Scientist: The target is a bacterial CdiA-CT RNase A domain-containing protein from Candidatus Aeolococcus gillhamiae, possibly one domain of it: MELDGGLRLRRPMAVEPLAVYERRGDGHTVSRHCGTTPQAEAQRLREHPWLPATGSFPDVATAQRCVETCVALNRAKVERWRRGGRPRLAIGVTMDEVIGNELRRDRWEVGRPPLPATSVRVVLKRHRGYRSGFAVLTAYPVNQNGRHPLSIHP

The starting minibinder is: MTVDLSLLTPAERRELMRRYRRKFRAIARNNPDFDLEDPEARYSLERYVFISAIRELERRTGKRFARR

In silico complex, binder last:
Amino acid sequence: MELDGGLRLRRPMAVEPLAVYERRGDGHTVSRHCGTTPQAEAQRLREHPWLPATGSFPDVATAQRCVETCVALNRAKVERWRRGGRPRLAIGVTMDEVIGNELRRDRWEVGRPPLPATSVRVVLKRHRGYRSGFAVLTAYPVNQNGRHPLSIHP
Amino acid sequence: MTVDLSLLTPAERRELMRRYRRKFRAIARNNPDFDLEDPEARYSLERYVFISAIRELERRTGKRFARR
Repeated sequence: MELDGGLRLRRPMAVEPLAVYERRGDGHTVSRHCGTTPQAEAQRLREHPWLPATGSFPDVATAQRCVETCVALNRAKVERWRRGGRPRLAIGVTMDEVIGNELRRDRWEVGRPPLPATSVRVVLKRHRGYRSGFAVLTAYPVNQNGRHPLSIHP
Repeated sequence: MTVDLSLLTPAERRELMRRYRRKFRAIARNNPDFDLEDPEARYSLERYVFISAIRELERRTGKRFARR
């Protein structure tokens, strides 16, 4: 029955546990964007004067869920990208709840705290070492209300 | 800040671009998690690198190309 008239489901686009990408040197979501304090976010802005903002999920589990949701909802775009030759793809999703925060440089400069974020940006990079054909290079929360639209559009 | 590129000789423009490219690549290489696919982030890096390269050229040449 499940195979008759019902297609065998295509193998899901497997997103590894984010720590796997970190361990292999292929991604930085966990170290840069999970569980960081407002003080650590501020320090990151201080150390990287070119950086306009930085964001943090509360924990790795939240980041994992957001990334998996983002990839699933963008499945067609990811499939098209995998057939092409472009080395990276940026995708996004807006969740129905707060999933982290974003500290923008202009707010940090006037002493204002990070803003709550409901949106997530995920950057995939083409990588033959994963069954999916990609690694999650980075993912982070985005506060759309405090950002220019260009920050959301790849 | 305003940079008047007409003040640079062709040689100085080539040197500026060489410094710009070198600095851009170094920062990108040393910061692999920096999201160059985000236009705002890329613009911020480009602006930072350009201003830095101009200041280096001003120090090397003794000229002033940038105004506030």

Colleague: Every structure and outcome here comes from a computational model's assessment of the interface, with nothing measured in a lab.

Scientist: What happens with the binder mutations Phe34 to Trp and Ser44 to Lys?

Colleague: Computed binding goes down sharply. In the binder, loop residue Phe34 rests against target Trp50 and Leu51, while Ser44, in helix 2, touches target Pro52 and hydrogen-bonds to the Trp50 backbone. The variant cannot be placed reliably. Larger side chains may crowd this patch, though either mutation could be responsible.

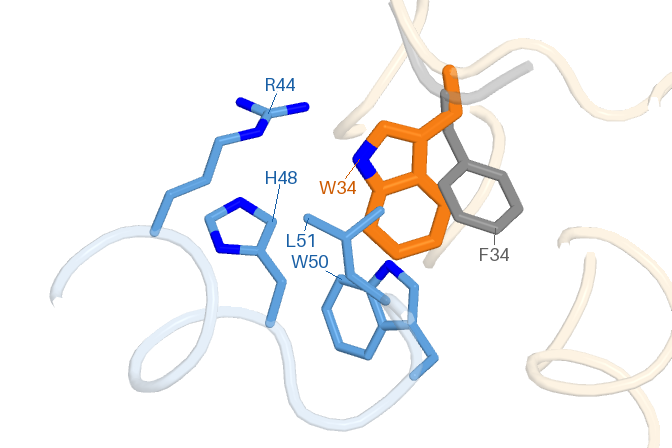
Phe34 to Trp, overlaid on the earlier pose near target Trp50 and Leu51, with the old side chain gray, the new orange and target residues blue. Here and below, any dashes link polar atoms that lie close in one sampled model; some don't hold up in repeat predictions, and the text doesn't count them.

Scientist: What about binder Arg47 to Phe?

Colleague: Predicted affinity is essentially unchanged. Arg47, in helix 2, has no consistent partner. Phe meets target Leu9, Arg10, Arg11 and Pro12, but in a different binding pose that brings no advantage. The starting design remains the parent sequence.

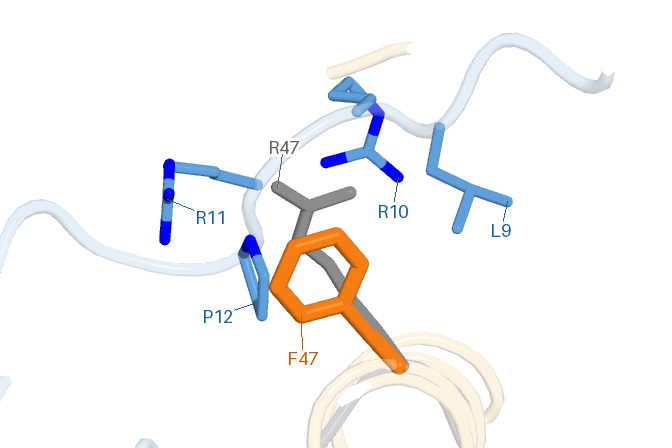
Arg47 to Phe near target Leu9 through Pro12, with the old binder overlaid on the new pose.

Scientist: And Glu40 to Phe with Ala41 to Met, in the binder's helix 2?

Colleague: This pair is expected to enhance affinity greatly. Glu40 lies against target Pro52 and forms salt bridges with target Arg104 and Arg147. Phe gives up the bridges and packs against Pro52 and Arg147. Ala41 only grazes Pro52, whereas Met settles against both it and target Tyr140. Nearby, binder Asp38 gains a salt bridge to target Arg121, and binder Glu37 moves its packing from target Arg88 to Ala90.

Covering the proline and tyrosine rings with nonpolar side chains plausibly explains the gain, but the credit belongs to the pair. This becomes the parent sequence.

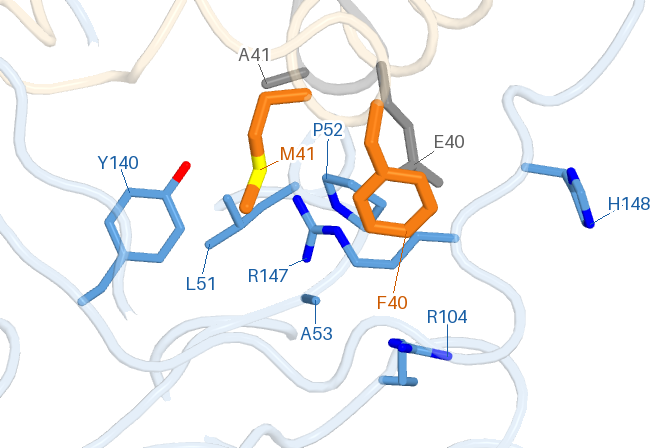
Glu40 to Phe and Ala41 to Met, with target Pro52, Arg104, Tyr140 and Arg147.

Scientist: How does binder Arg47 to Phe fare on this background?

Colleague: It is computed to be unfavorable. Neither side chain holds a lasting contact with the target, so the contacts don't explain the loss.

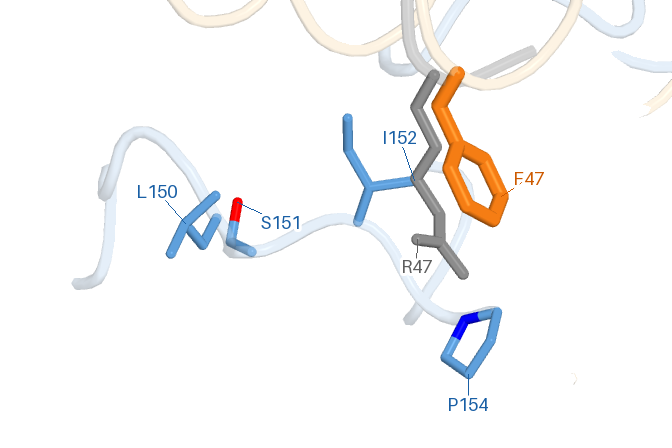
Arg47 to Phe, with target Leu150, Ser151, Ile152 and Pro154.

Scientist: What does binder Tyr48 to Arg do?

Colleague: It makes a much poorer predicted binder. From helix 2, Tyr48 lies against target Pro49 and Trp50. Arg still touches Trp50 and hydrogen-bonds to the Pro49 backbone, but brings its positive charge near target Arg105. The pose shifts: binder Lys23 and Val49 reach Trp50, while binder Phe40 leaves target Pro52, among other losses. Charge repulsion and the missing aromatic ring probably both contribute.

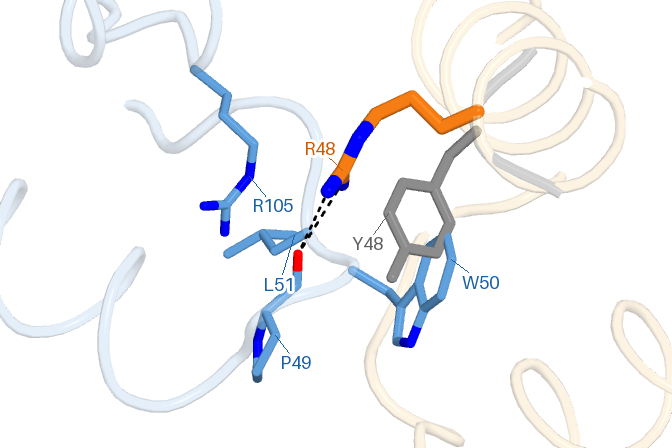
Tyr48 to Arg near target Pro49, Trp50 and Arg105, with the old binder overlaid on the new pose.

Scientist: Suppose the binder takes Asp35 to Trp and Phe50 to Trp.

Colleague: Computed binding drops steeply. Asp35, in the loop, touches target Val123, forms a salt bridge with target Arg121 and hydrogen-bonds to target Tyr140. Binder Phe50, in helix 2, has no regular partner. No dependable pose emerges for the variant. Losing the well-connected carboxylate is a likely cause, but the two effects aren't separated.

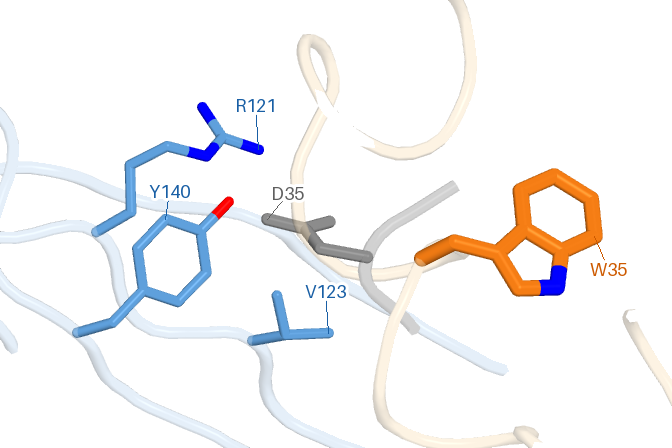
Asp35 to Trp, overlaid on the earlier pose near target Arg121, Val123 and Tyr140.

Scientist: How about Ser44 to Val with Arg47 to Leu in the binder?

Colleague: They are expected to reduce affinity greatly, and the binder's placement becomes uncertain. Val is branched and lacks the hydroxyl that Ser44 offers to the backbone of target Trp50, so it may fit poorly. Position 47 could also contribute, since changing it alone can cost predicted affinity without any stable contact.

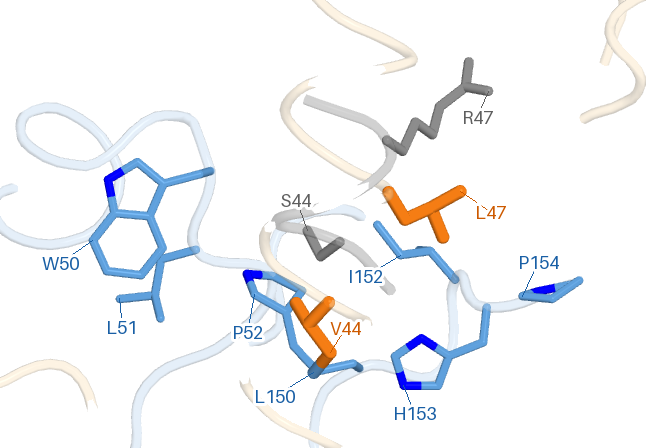
Ser44 to Val and Arg47 to Leu, with target Trp50, Pro52, Leu150 and Ile152.

Scientist: And Asp38 to Trp, in the binder's loop?

Colleague: That is computed to be strongly unfavorable. Asp38 forms salt bridges with target Arg121 and Arg147. Trp trades them for packing against target Arg121, Tyr140 and Val142. Binder Pro39 also reaches target Pro149, while binder Glu37 loses target Ala90. Despite the added contacts, the bulky ring may disturb how the loop sits.

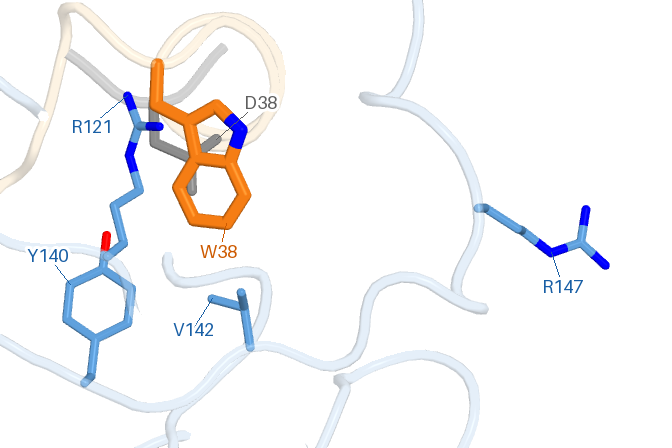
Asp38 to Trp, with target Arg121, Tyr140, Val142 and Arg147.

Scientist: What comes of binder Val3 to Glu with Asp35 to Glu?

Colleague: A far poorer predicted binder. Position 3, in a loop, has no persistent target contact either way. Glu35 abandons Asp's partners for target His28, a salt bridge with Arg32 and a hydrogen bond to Thr138. The pose shifts, separating binder Phe34 from target Leu51 and breaking binder Asp38's bridge to target Arg147. This suggests that length matters at position 35 even with the charge preserved, although that mutation isn't isolated.

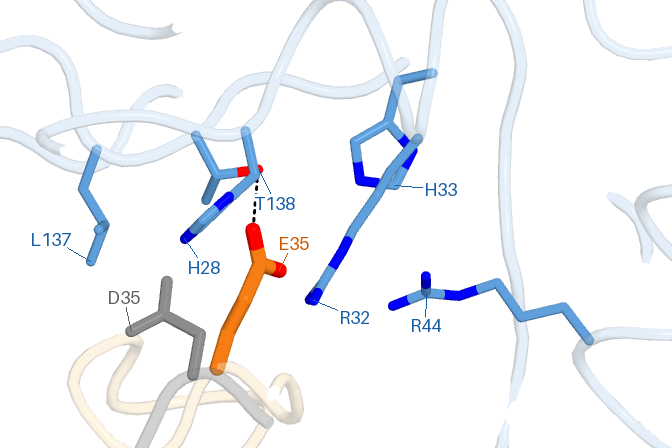
Asp35 to Glu near target His28, Arg32 and Thr138, with the old binder overlaid on the new pose.

Scientist: What about binder Ser44 to Gly?

Colleague: Computed binding stays about level. Gly loses the hydrogen bond to the target's Trp50 backbone and only brushes target Trp50, Pro52 and Leu150. The bond therefore looks dispensable, and smallness may matter more. The parent sequence keeps Ser.

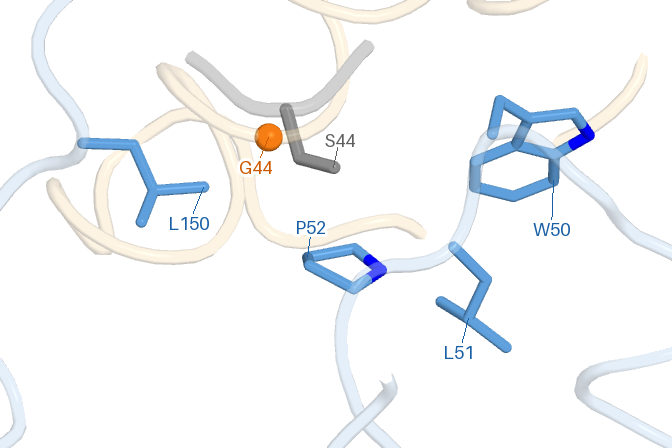
Ser44 to Gly, with target Trp50, Leu51, Pro52 and Leu150.

Scientist: And binder Ile27 to Tyr together with Leu45 to Gln?

Colleague: The pair is computed to be highly unfavorable. Ile27 in helix 1 and Leu45 in helix 2 both press against target Trp50, and the variant has no trustworthy pose. A larger ring and a polar amide may spoil the hydrophobic seat for that tryptophan, though their shares are unknown.

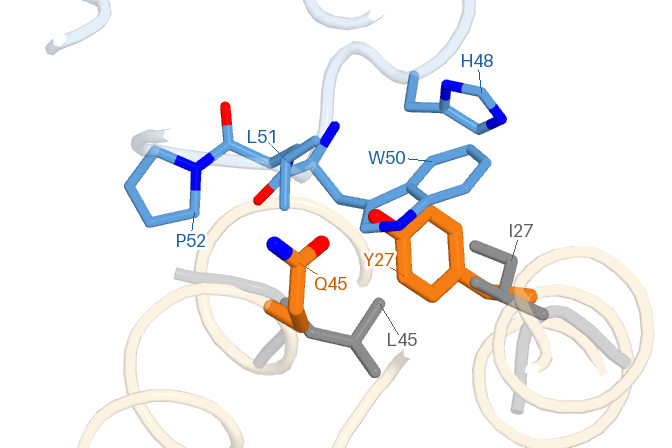
Ile27 to Tyr and Leu45 to Gln, overlaid on the earlier pose near target His48, Trp50 and Leu51.

Scientist: How do binder Asp35 to Arg and Phe40 to Tyr fare?

Colleague: Computed binding goes far down, with no reliable placement. Arg would put a positive charge where Asp pairs with target Arg121, and Tyr would add a hydroxyl to the ring covering target Pro52. Repulsion is a reasonable guess, but either mutation could hurt.

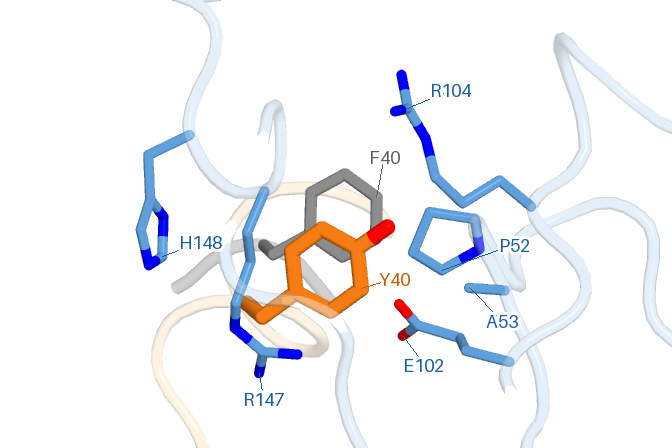
Phe40 to Tyr, with target Pro52, Arg104, Arg147 and His148.

Scientist: What about Asp35 to Leu and Glu37 to Leu in the binder's loop?

Colleague: These are expected to reduce affinity severely. In the parent sequence, Asp35 engages target Arg121 and Tyr140, and Glu37 touches target Ala90. The variant's pose is unresolved. Removing two acids probably suits this arginine-bearing surface badly, since Leu side chains form neither salt bridges nor hydrogen bonds.

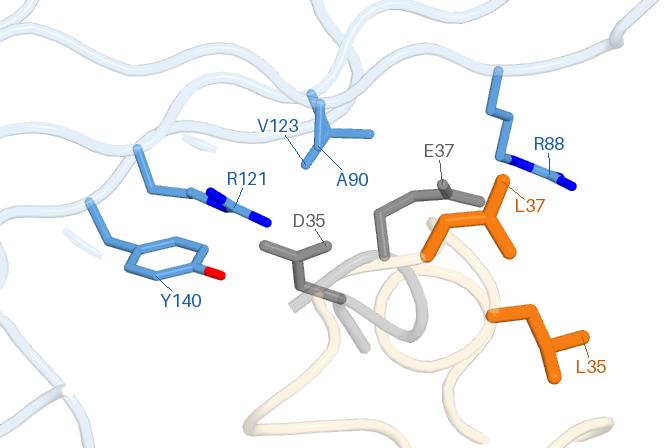
Asp35 to Leu and Glu37 to Leu, with target Arg88, Ala90, Arg121 and Tyr140.

Scientist: And binder Asp38 to Ser?

Colleague: It gives a better predicted binder and becomes the parent sequence. Ser loses Asp's salt bridges to target Arg121 and Arg147 and only skims target Arg121 and Tyr140, while binder Glu37 regains packing against target Arg88. Trp loses the same bridges with the opposite outcome, so a small side chain may be what lets the loop settle.

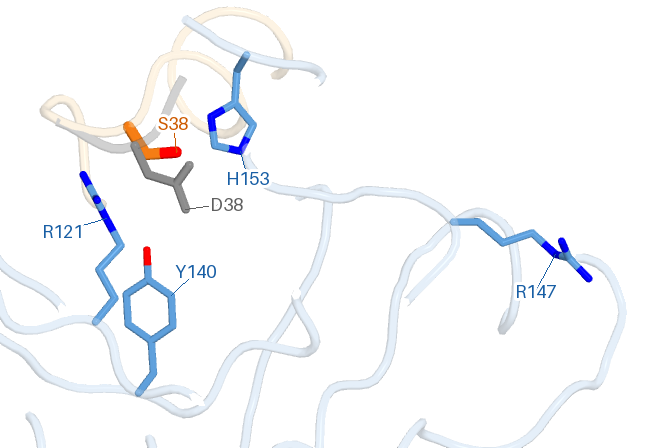
Asp38 to Ser, with target Arg121, Tyr140, Arg147 and His153.

Scientist: What happens with binder Ser44 to Gly plus Phe50 to Val?

Colleague: Computed binding goes down. Gly again loses the hydrogen bond to target Trp50, and binder position 50 has no regular partner before or after. Binder Asn31 and Phe40 gain contacts with target Trp50 and Ala53, respectively, while binder Glu37 loses target Arg88. Because Gly alone is neutral in the previous parent sequence, suspicion falls on Val, perhaps through weaker support of the fold, but the backgrounds differ.

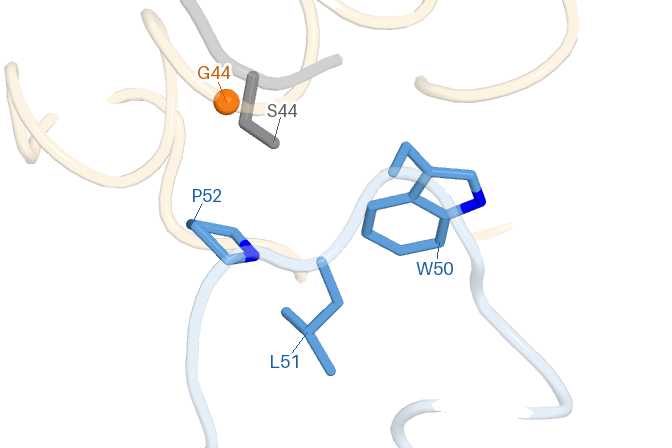
Ser44 to Gly, with target Trp50, Leu51 and Pro52.

Scientist: How about binder Glu37 to Asp?

Colleague: It is computed to be roughly neutral and isn't carried forward. Asp keeps the packing against target Arg88 and the backbone hydrogen bond to target Arg121. It adds a salt bridge with Arg88 but loses target Ala90, and binder Asp35 slips off target Val123. The gains and losses may cancel.

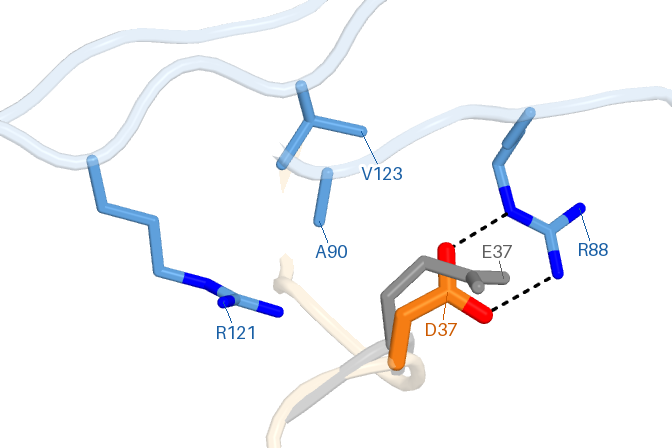
Glu37 to Asp, with target Arg88, Ala90, Arg121 and Val123.

Scientist: Which design is best overall?

Colleague: The one combining Asp38 to Ser, Glu40 to Phe and Ala41 to Met, a far better predicted binder than the start, with a confidently modelled interface: MTVDLSLLTPAERRELMRRYRRKFRAIARNNPDFDLESPFMRYSLERYVFISAIRELERRTGKRFARR

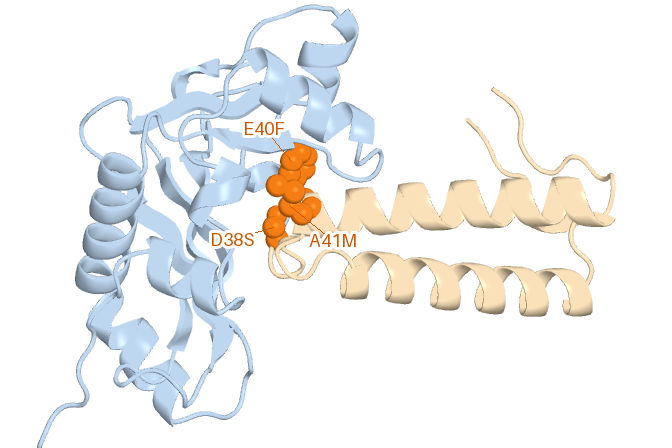
The final complex, with the target pale blue, the binder pale orange and side chains that differ from the start as orange spheres.

Scientist: So what does this target want from a binder?

Colleague: The predictions favor hydrophobic cover over target Pro49 through Pro52. Binder Ile27, Phe34, Leu45 and Tyr48 surround target Trp50, while binder Phe40 and Met41 cover target Pro52 and extend to target His148 and Tyr140, respectively.

They also favor an acidic binder loop: Asp33 facing target Arg32 and Arg44, Asp35 joining target Arg121 and Tyr140, and Glu or Asp at position 37 beside target Arg88. Every variant replacing Asp35 fares much worse, although each carries a second mutation. Small residues suit binder position 38, where Ser is preferred, and position 44, where Ser or Gly serves.

The predictions argue against bulk at binder position 38 and probably 44, and against positive charge near target Arg105. They also favor keeping binder Arg47 and probably Phe50, even though neither consistently touches the target.